The target is a muconolactone isomerase domain-containing protein.

Target sequence: MDFLVLMKLSEEGVGETVEENRNILEKLIIPSIEELEKMEKKNMVRGGFFEGQRSAAFIFSVSSGEELDDILAALPISAVFGMESIPIESIGDALERDRKALESLRKA

Starting nanobody, numbered sequentially along the chain: QVQLQESGGGLVQPGGSLRLSCAASGYDFVYFSMNWVRQAPGEGREWVSGISRRGSRTYYADSVKGRFTIARDNVKNTLYLLMDSLKSDDTAVYYCARGFFNKDGTSYFLYWGQGTQVTVSS

All structures and binding changes here are computational predictions rather than measurements.

## Mutant 1: Y59->G

Q: Would Y59->G help or hurt the interaction with the target?

A: Hurt, the model predicts. In the starting design, our reference until a mutant beats it, Y59 in CDR2 hydrogen-bonds to the target's D70. Glycine has no side chain to offer, which may explain the loss, though the mutant cannot be placed reliably on the target.

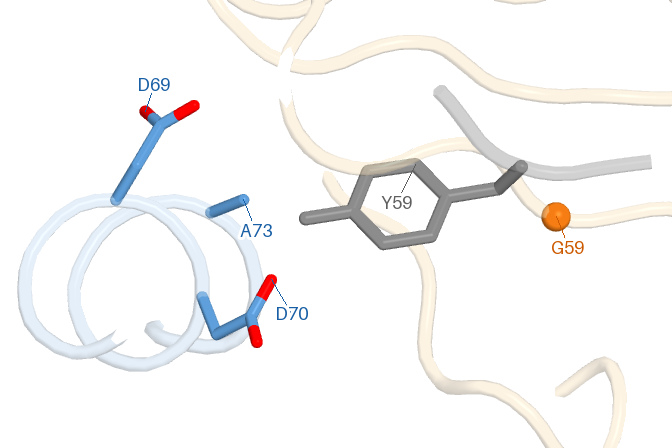
Y59->G near target D69, D70 and A73, with the old side chain in gray, the new residue in orange and target residues in blue. Each close-up shows one of several predicted models, with close polar atoms joined by dashes; a bond that most other predictions lack is treated as absent in the text.

## Mutant 2: Y59->R

Q: How would you characterise the impact of Y59->R on the bound state?

A: The modelled bound state is destabilised. Arginine looks like a natural partner for the target's acidic D70, yet the tyrosine's hydrogen bond gives way to an uncertain binding geometry. Positive charge alone is apparently not enough here.

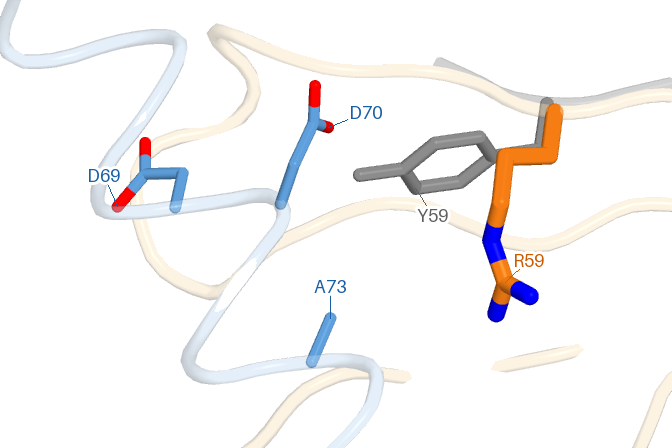
Y59->R beside target D69, D70 and A73.

## Mutant 3: Y31->S

Q: Is the Y31->S mutant worse at binding than the reference?

A: No, it's predicted to be better, and it becomes the reference. In CDR1, Y31 lies against the target strand at G82, M83 and E84. Serine packs only against G82 but keeps the backbone hydrogen bond to M83. That suggests the backbone pairing is what matters, and a small side chain may let it settle more comfortably.

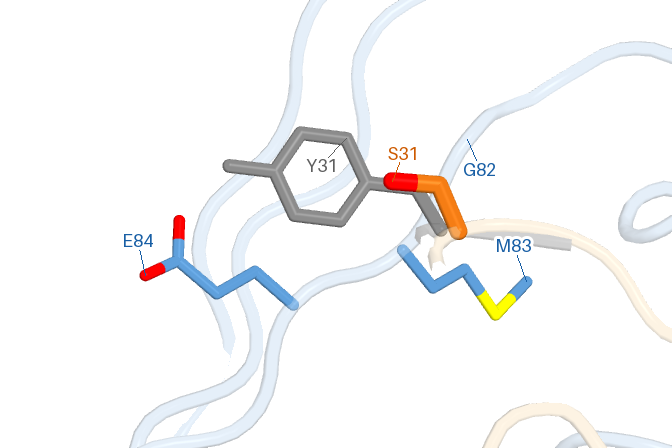
Y31->S alongside target G82, M83 and E84.

## Mutant 4: S31->V, R53->N, F100->Y

Q: If S31->V, R53->N and F100->Y were the only differences from the reference, would binding remain the same?

A: Yes, predicted binding is about the same, so the reference stays. Binder V31 adds contact with target M83, and Y100 in CDR3 adds a hydrogen bond to the backbone of target A74. In CDR2, N53 still bonds to the target's M83 backbone but gives up arginine's salt bridge to D69 and hydrogen bond to S85. Gains and losses may cancel.

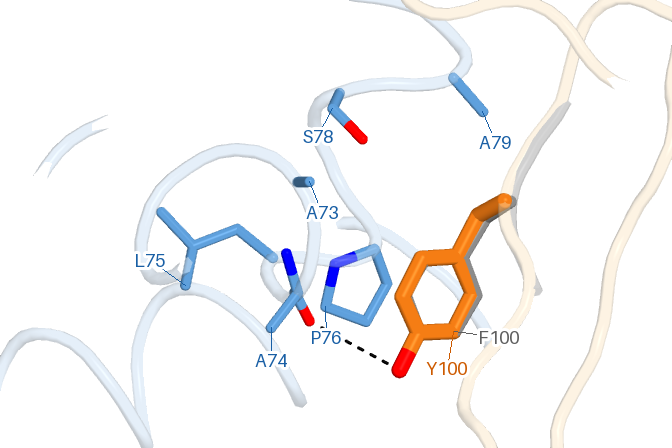
F100->Y among target residues including A74, L75 and P76.

## Mutant 5: S33->P, F100->Y, T106->E

Q: Relative to the reference, would S33->P, F100->Y and T106->E be expected to raise or lower binding?

A: Raise it, most likely, and all three carry forward. In CDR1, S33 only grazes target S78, whereas proline rests against it, and the neighbouring F32 gains contact with target A79. Proline may also stiffen the loop. In CDR3, position 100 narrows its contacts from target A74, L75 and P76 to just P76, and position 106 has no lasting contact before or after. No single mutation can take the credit.

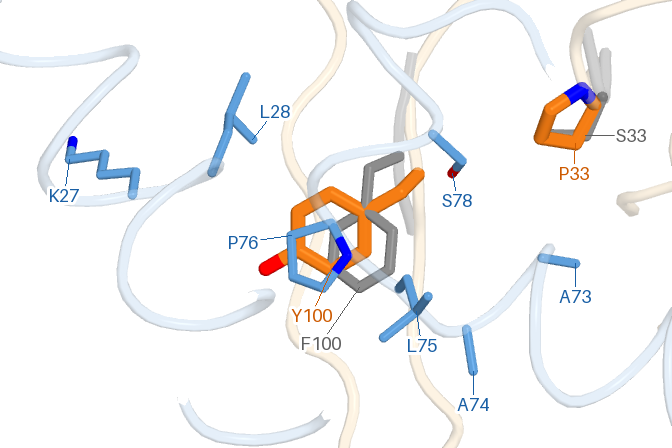
F100->Y and S33->P with target residues including A74, P76 and S78.

## Mutant 6: R57->Y, Y108->R, Y111->L

Q: Would R57->Y, Y108->R and Y111->L help or hurt the interaction?

A: Hurt, and badly, in the prediction. In the reference, binder R57 lies against target E66 and D70, Y108 against target K27 and L28, and Y111 against target E12. The mutant has no dependable structure to inspect, but removing a positive charge near acids and adding one near a lysine could both be costly.

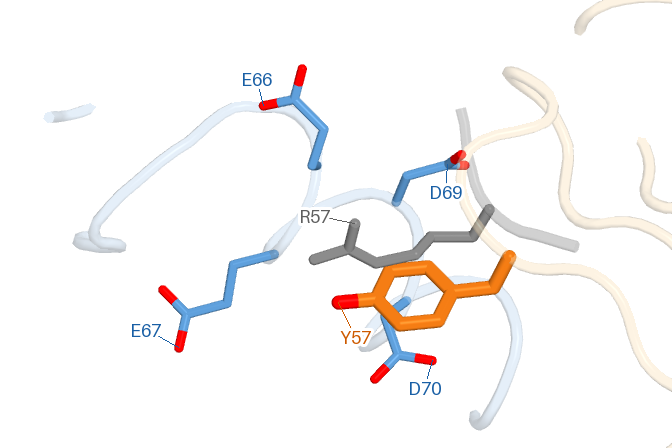
R57->Y near target E66, E67, D69 and D70.

## Mutant 7: S31->V, S56->K, Y59->H

Q: What do S31->V, S56->K and Y59->H do to the bound state?

A: They are predicted to destabilise it greatly, leaving its geometry unresolved. The CDR2 mutations replace the hydroxyls that bond to target D69 and D70. Since V31 appears in mutant 4 without a net loss, those two are the likelier causes.

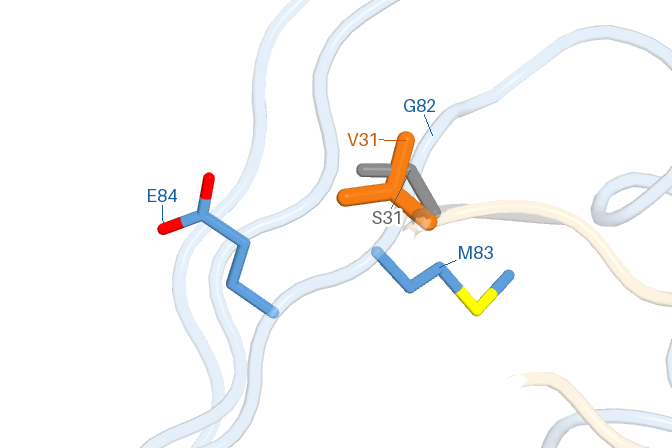
S31->V next to target G82, M83 and E84.

## Mutant 8: Y27->R, S52->Y, F101->H

Q: Is the mutant with Y27->R, S52->Y and F101->H worse at binding than the reference?

A: Yes, far worse in the model, which finds no convincing fit. In the reference, binder Y27 only brushes target E12 and F101 has no stable contact, while S52 in CDR2 sits directly against target D69. A tyrosine ring may not fit there, though the other mutations could also disturb their loops.

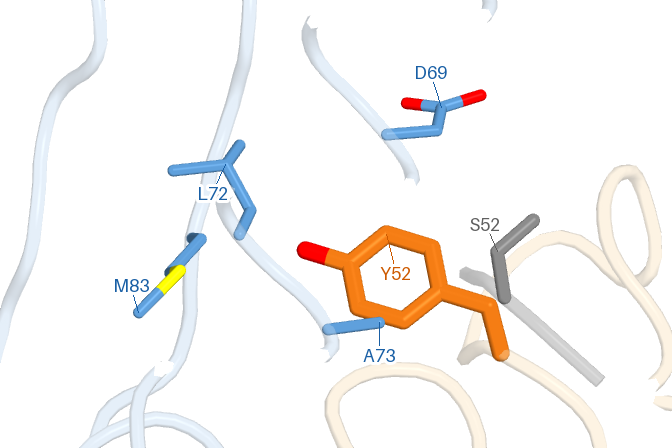
S52->Y with target D69, L72, A73 and M83.

## Mutant 9: Y108->N

Q: If Y108->N were the only difference from the reference, would binding remain the same?

A: No, it would be expected to decrease. This CDR3 tyrosine covers K27 and L28 on a target helix, while asparagine reaches only L28. A broad ring probably suits the leucine and the lysine's hydrocarbon stem better than a short amide does. A new salt bridge from binder R54 to target D69 does not make up the difference.

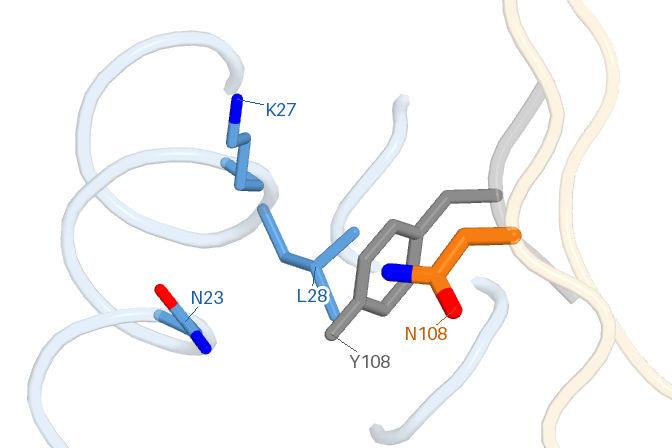
Y108->N beside target N23, K27 and L28.

## Mutant 10: S31->F, R57->Q, Y100->F

Q: Would S31->F, R57->Q and Y100->F be expected to raise or lower binding?

A: Lower it, most likely. Binder F31 regains contact with target M83 and E84, Q57 bonds to the backbone of target E66, and F100 touches target L75 as well as P76. These contacts do not explain the drop, although F31 does recreate the bulky arrangement that serine improves on in mutant 3.

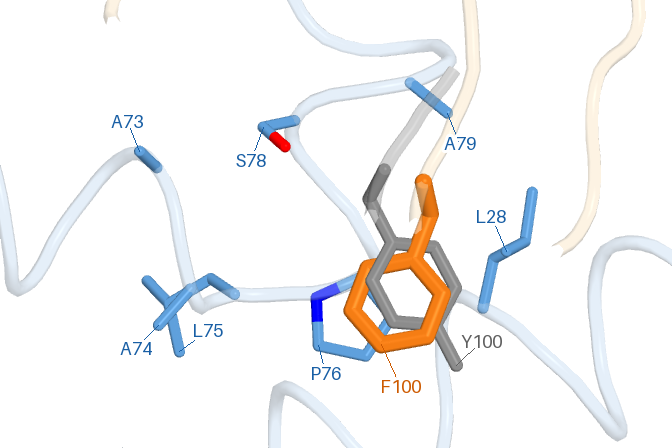
Y100->F among target residues including L28, L75 and P76.

## Mutant 11: R57->S, Y59->K

Q: Would R57->S and Y59->K help or hurt the interaction?

A: Help, according to the model, and both join the reference. Where R57 leans on target E66 and D70, serine hydrogen-bonds to D70, and K59 replaces tyrosine's hydrogen bond to that aspartate with a salt bridge. Binder P33 and F101 also gain contact with target A73, with F101 adding a backbone hydrogen bond.

Compare mutant 2, which places an arginine at 59 while R57 is still present. Shrinking residue 57 may make room for a nearby positive charge, or lysine may simply fit better. The paired mutations cannot tell us which.

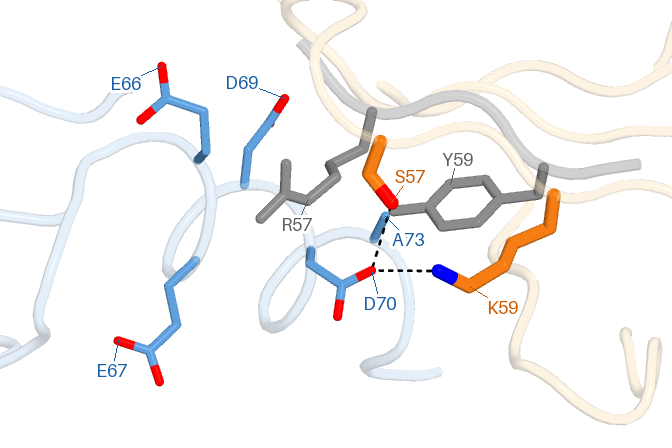
R57->S and Y59->K with target residues including E66, D70 and A73.

## Mutant 12: S56->K

Q: How would you characterise the impact of S56->K on the bound state?

A: The computed bound state is destabilised. Binder S56 touches target E66 and hydrogen-bonds to D69. Lysine lies against both acids but forms a salt bridge with neither, so it seems to trade a well-placed hydroxyl for a poorly placed charge.

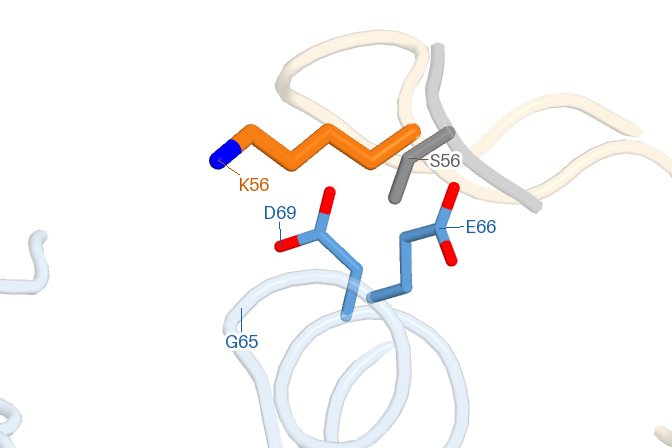
S56->K near target G65, E66 and D69.

## Mutant 13: S31->F, Y100->F, Y108->F

Q: Is the mutant with S31->F, Y100->F and Y108->F worse at binding than the reference?

A: Yes, it's predicted to be much worse. Binder F31 spreads onto target M83 and E84, F100 keeps target P76 but loses L28, A74 and L75, and F108 swaps target K27 for I24. Binder F32 also leaves target A79 and V80, and F101 loses its backbone bond to target A73. Such scattered losses suggest that the whole nanobody sits differently.

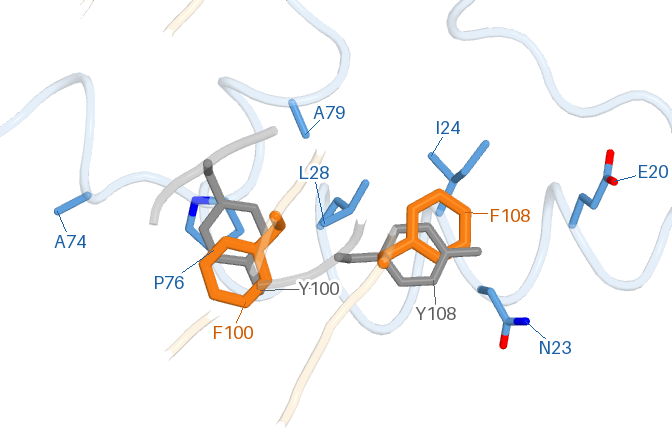
Y100->F and Y108->F near target I24, L28, A74 and P76, with the old binder laid onto the new pose.

## Mutant 14: S57->F, Y100->F

Q: If S57->F and Y100->F were the only differences, would binding remain the same?

A: No, computed binding falls sharply. Binder F57 touches target D70 but cannot replace serine's hydrogen bond, and K59 loses its salt bridge there. In CDR3, F100 lets go of target A74 and L75, and F101 again loses its bond to target A73. A greasy ring beside a carboxylate is plausibly costly, but either mutation could contribute.

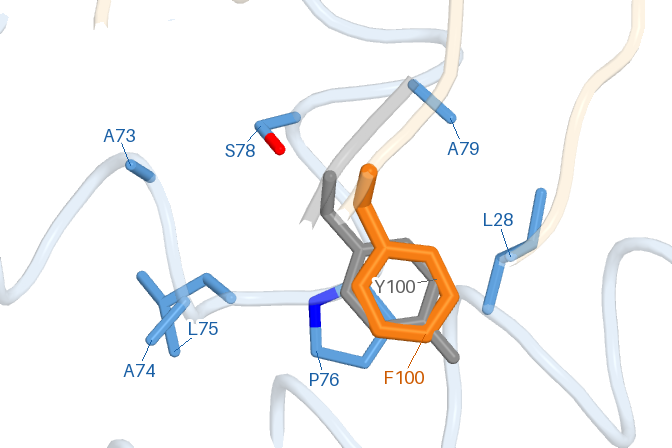
Y100->F with target residues including L28, A73, A74 and P76.

## Mutant 15: R54->S, F101->V

Q: Relative to the reference, would R54->S and F101->V be expected to raise or lower binding?

A: Lower it, most likely. In CDR2, S54 turns arginine's packing against target D69 into a hydrogen bond, but removes a positive charge near an acidic surface. In CDR3, V101 loses both the packing and the backbone bond with target A73. Either loss might outweigh the new bond.

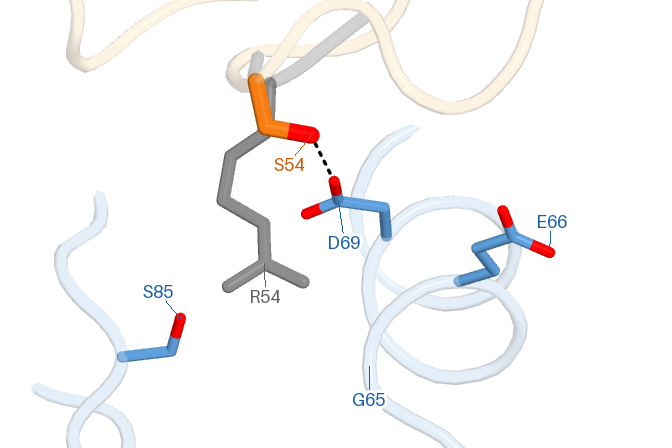
R54->S near target G65, E66, D69 and S85.

## Mutant 16: S52->K

Q: Would S52->K help or hurt the interaction?

A: Hurt, by a large predicted margin. Binder S52 nestles against target D69 and hydrogen-bonds to it, while the lysine mutant yields no trustworthy complex. Together with the tyrosine in mutant 8, this suggests a space too tight for a large side chain, even one of complementary charge.

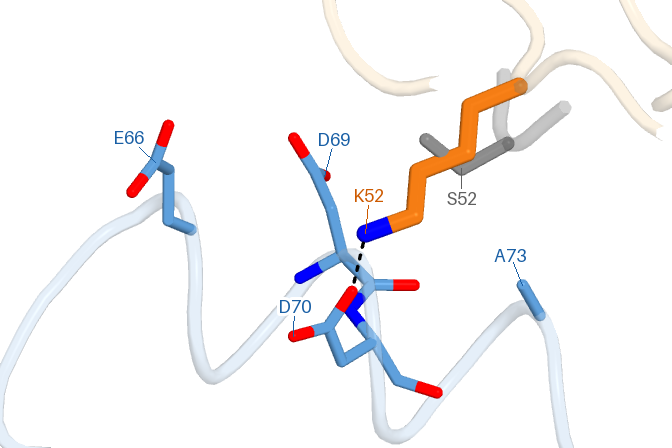
S52->K beside target E66, D69, D70 and A73.

## Mutant 17: K59->H, R98->L, Y100->H

Q: How do K59->H, R98->L and Y100->H affect the bound state?

A: It is strongly destabilised in the model. R98 in CDR3 forms a salt bridge with target E12 and hydrogen bonds with target S10 and the A79 backbone. Leucine can do none of this and just skims A79. Binder H59 holds target D70 by a hydrogen bond in place of a salt bridge, and H100 loses target L28 and L75. Losing R98 looks the most damaging, though it is not tested alone.

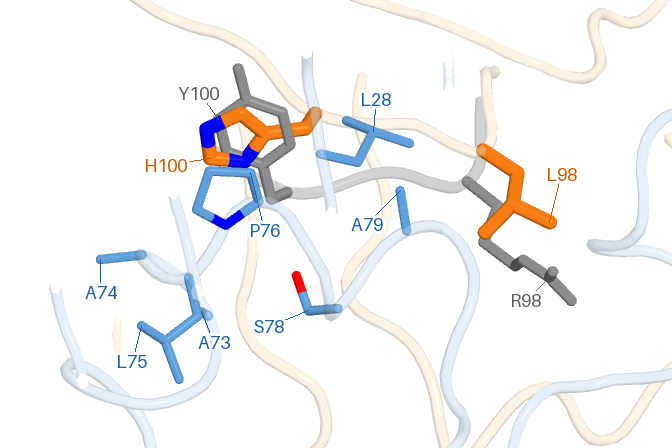
Y100->H and R98->L with target residues including L28, P76 and A79.

## Mutant 18: Y27->K, P33->V

Q: Is the mutant with Y27->K and P33->V worse at binding than the reference?

A: Yes, it's modelled as worse. Binder K27 gives up only a glancing contact with target E12, while V33 keeps target A73 but loses S78. Binder F32 also loses target A79 and V80, and R53 its salt bridge to target D69. This fits the idea that proline holds CDR1 in a useful shape, without proving it.

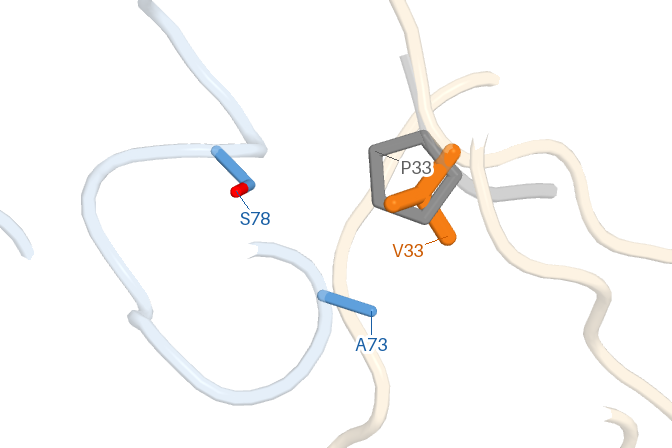
P33->V next to target A73 and S78.

## Mutant 19: R53->W, S57->V

Q: If R53->W and S57->V were the only differences, would binding remain the same?

A: No, it is predicted to decrease. Binder W53 spreads over target D69, L72, A73, S78 and M83, but sacrifices the salt bridge to D69 and the hydrogen bond to S85. Binder V57 touches target E66, D69 and D70 without serine's bond to D70. Extra nonpolar contact seems a poor substitute for polar partners on this acidic helix.

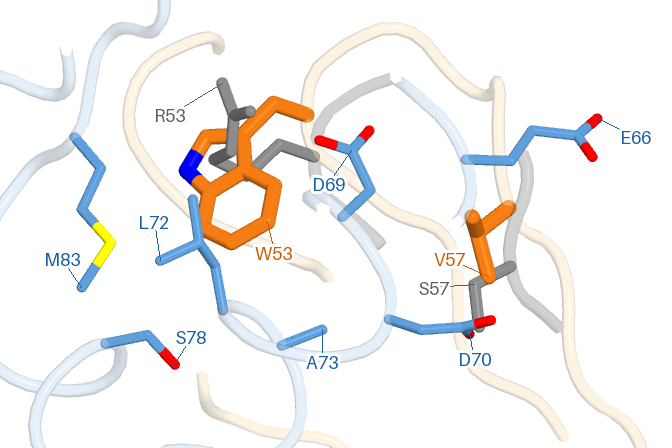
R53->W and S57->V with target residues including D69, D70, L72 and M83.

## What the target wants

The best design is mutant 11, which carries Y31->S, S33->P, R57->S, Y59->K, F100->Y and T106->E. It is predicted to bind far better than the starting nanobody, with moderate confidence in the modelled interface.

Final sequence: QVQLQESGGGLVQPGGSLRLSCAASGYDFVSFPMNWVRQAPGEGREWVSGISRRGSSTKYADSVKGRFTIARDNVKNTLYLLMDSLKSDDTAVYYCARGYFNKDGESYFLYWGQGTQVTVSS

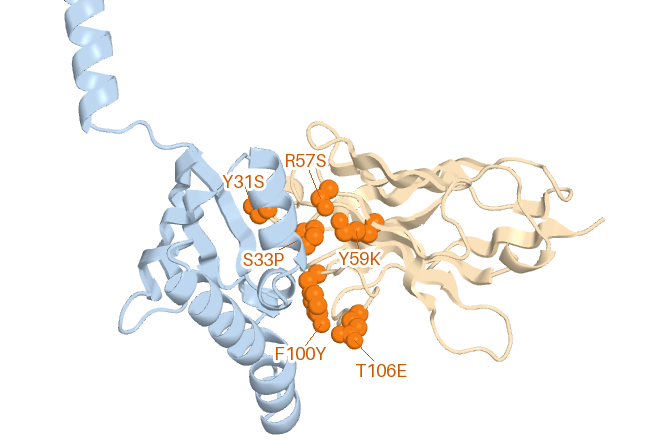
The whole final complex, with the target in pale blue, the binder in pale orange and side chains that differ from the start as orange spheres.

Against the target's acidic helix at E66, D69 and D70, the predictions favor a CDR2 with small hydrogen-bonding serines at 52, 56 and 57, plus salt bridges from R53 and K59. Placement matters: lysine at 52 or 56 is disfavored, and the gain with K59 is seen only alongside S57.

Along the target stretch from S78 to M83, they favor a compact CDR1, with a small residue at 31 pairing backbone to backbone and F32 and P33 supplying the packing.

In CDR3, they favor keeping R98 as a polar anchor to target S10, E12 and A79, Y100 against target L28 and A74 to P76, F101 at target A73, Y108 over target K27 and L28, and Y111 at target E12. Of these, only Y108 is tested alone, so the others are less certain.

The predictions argue against an aromatic ring at binder position 31, bulk at 52, and hydrophobic replacements for the polar contacts at 53, 57 and 98, even when the new side chain touches more of the target.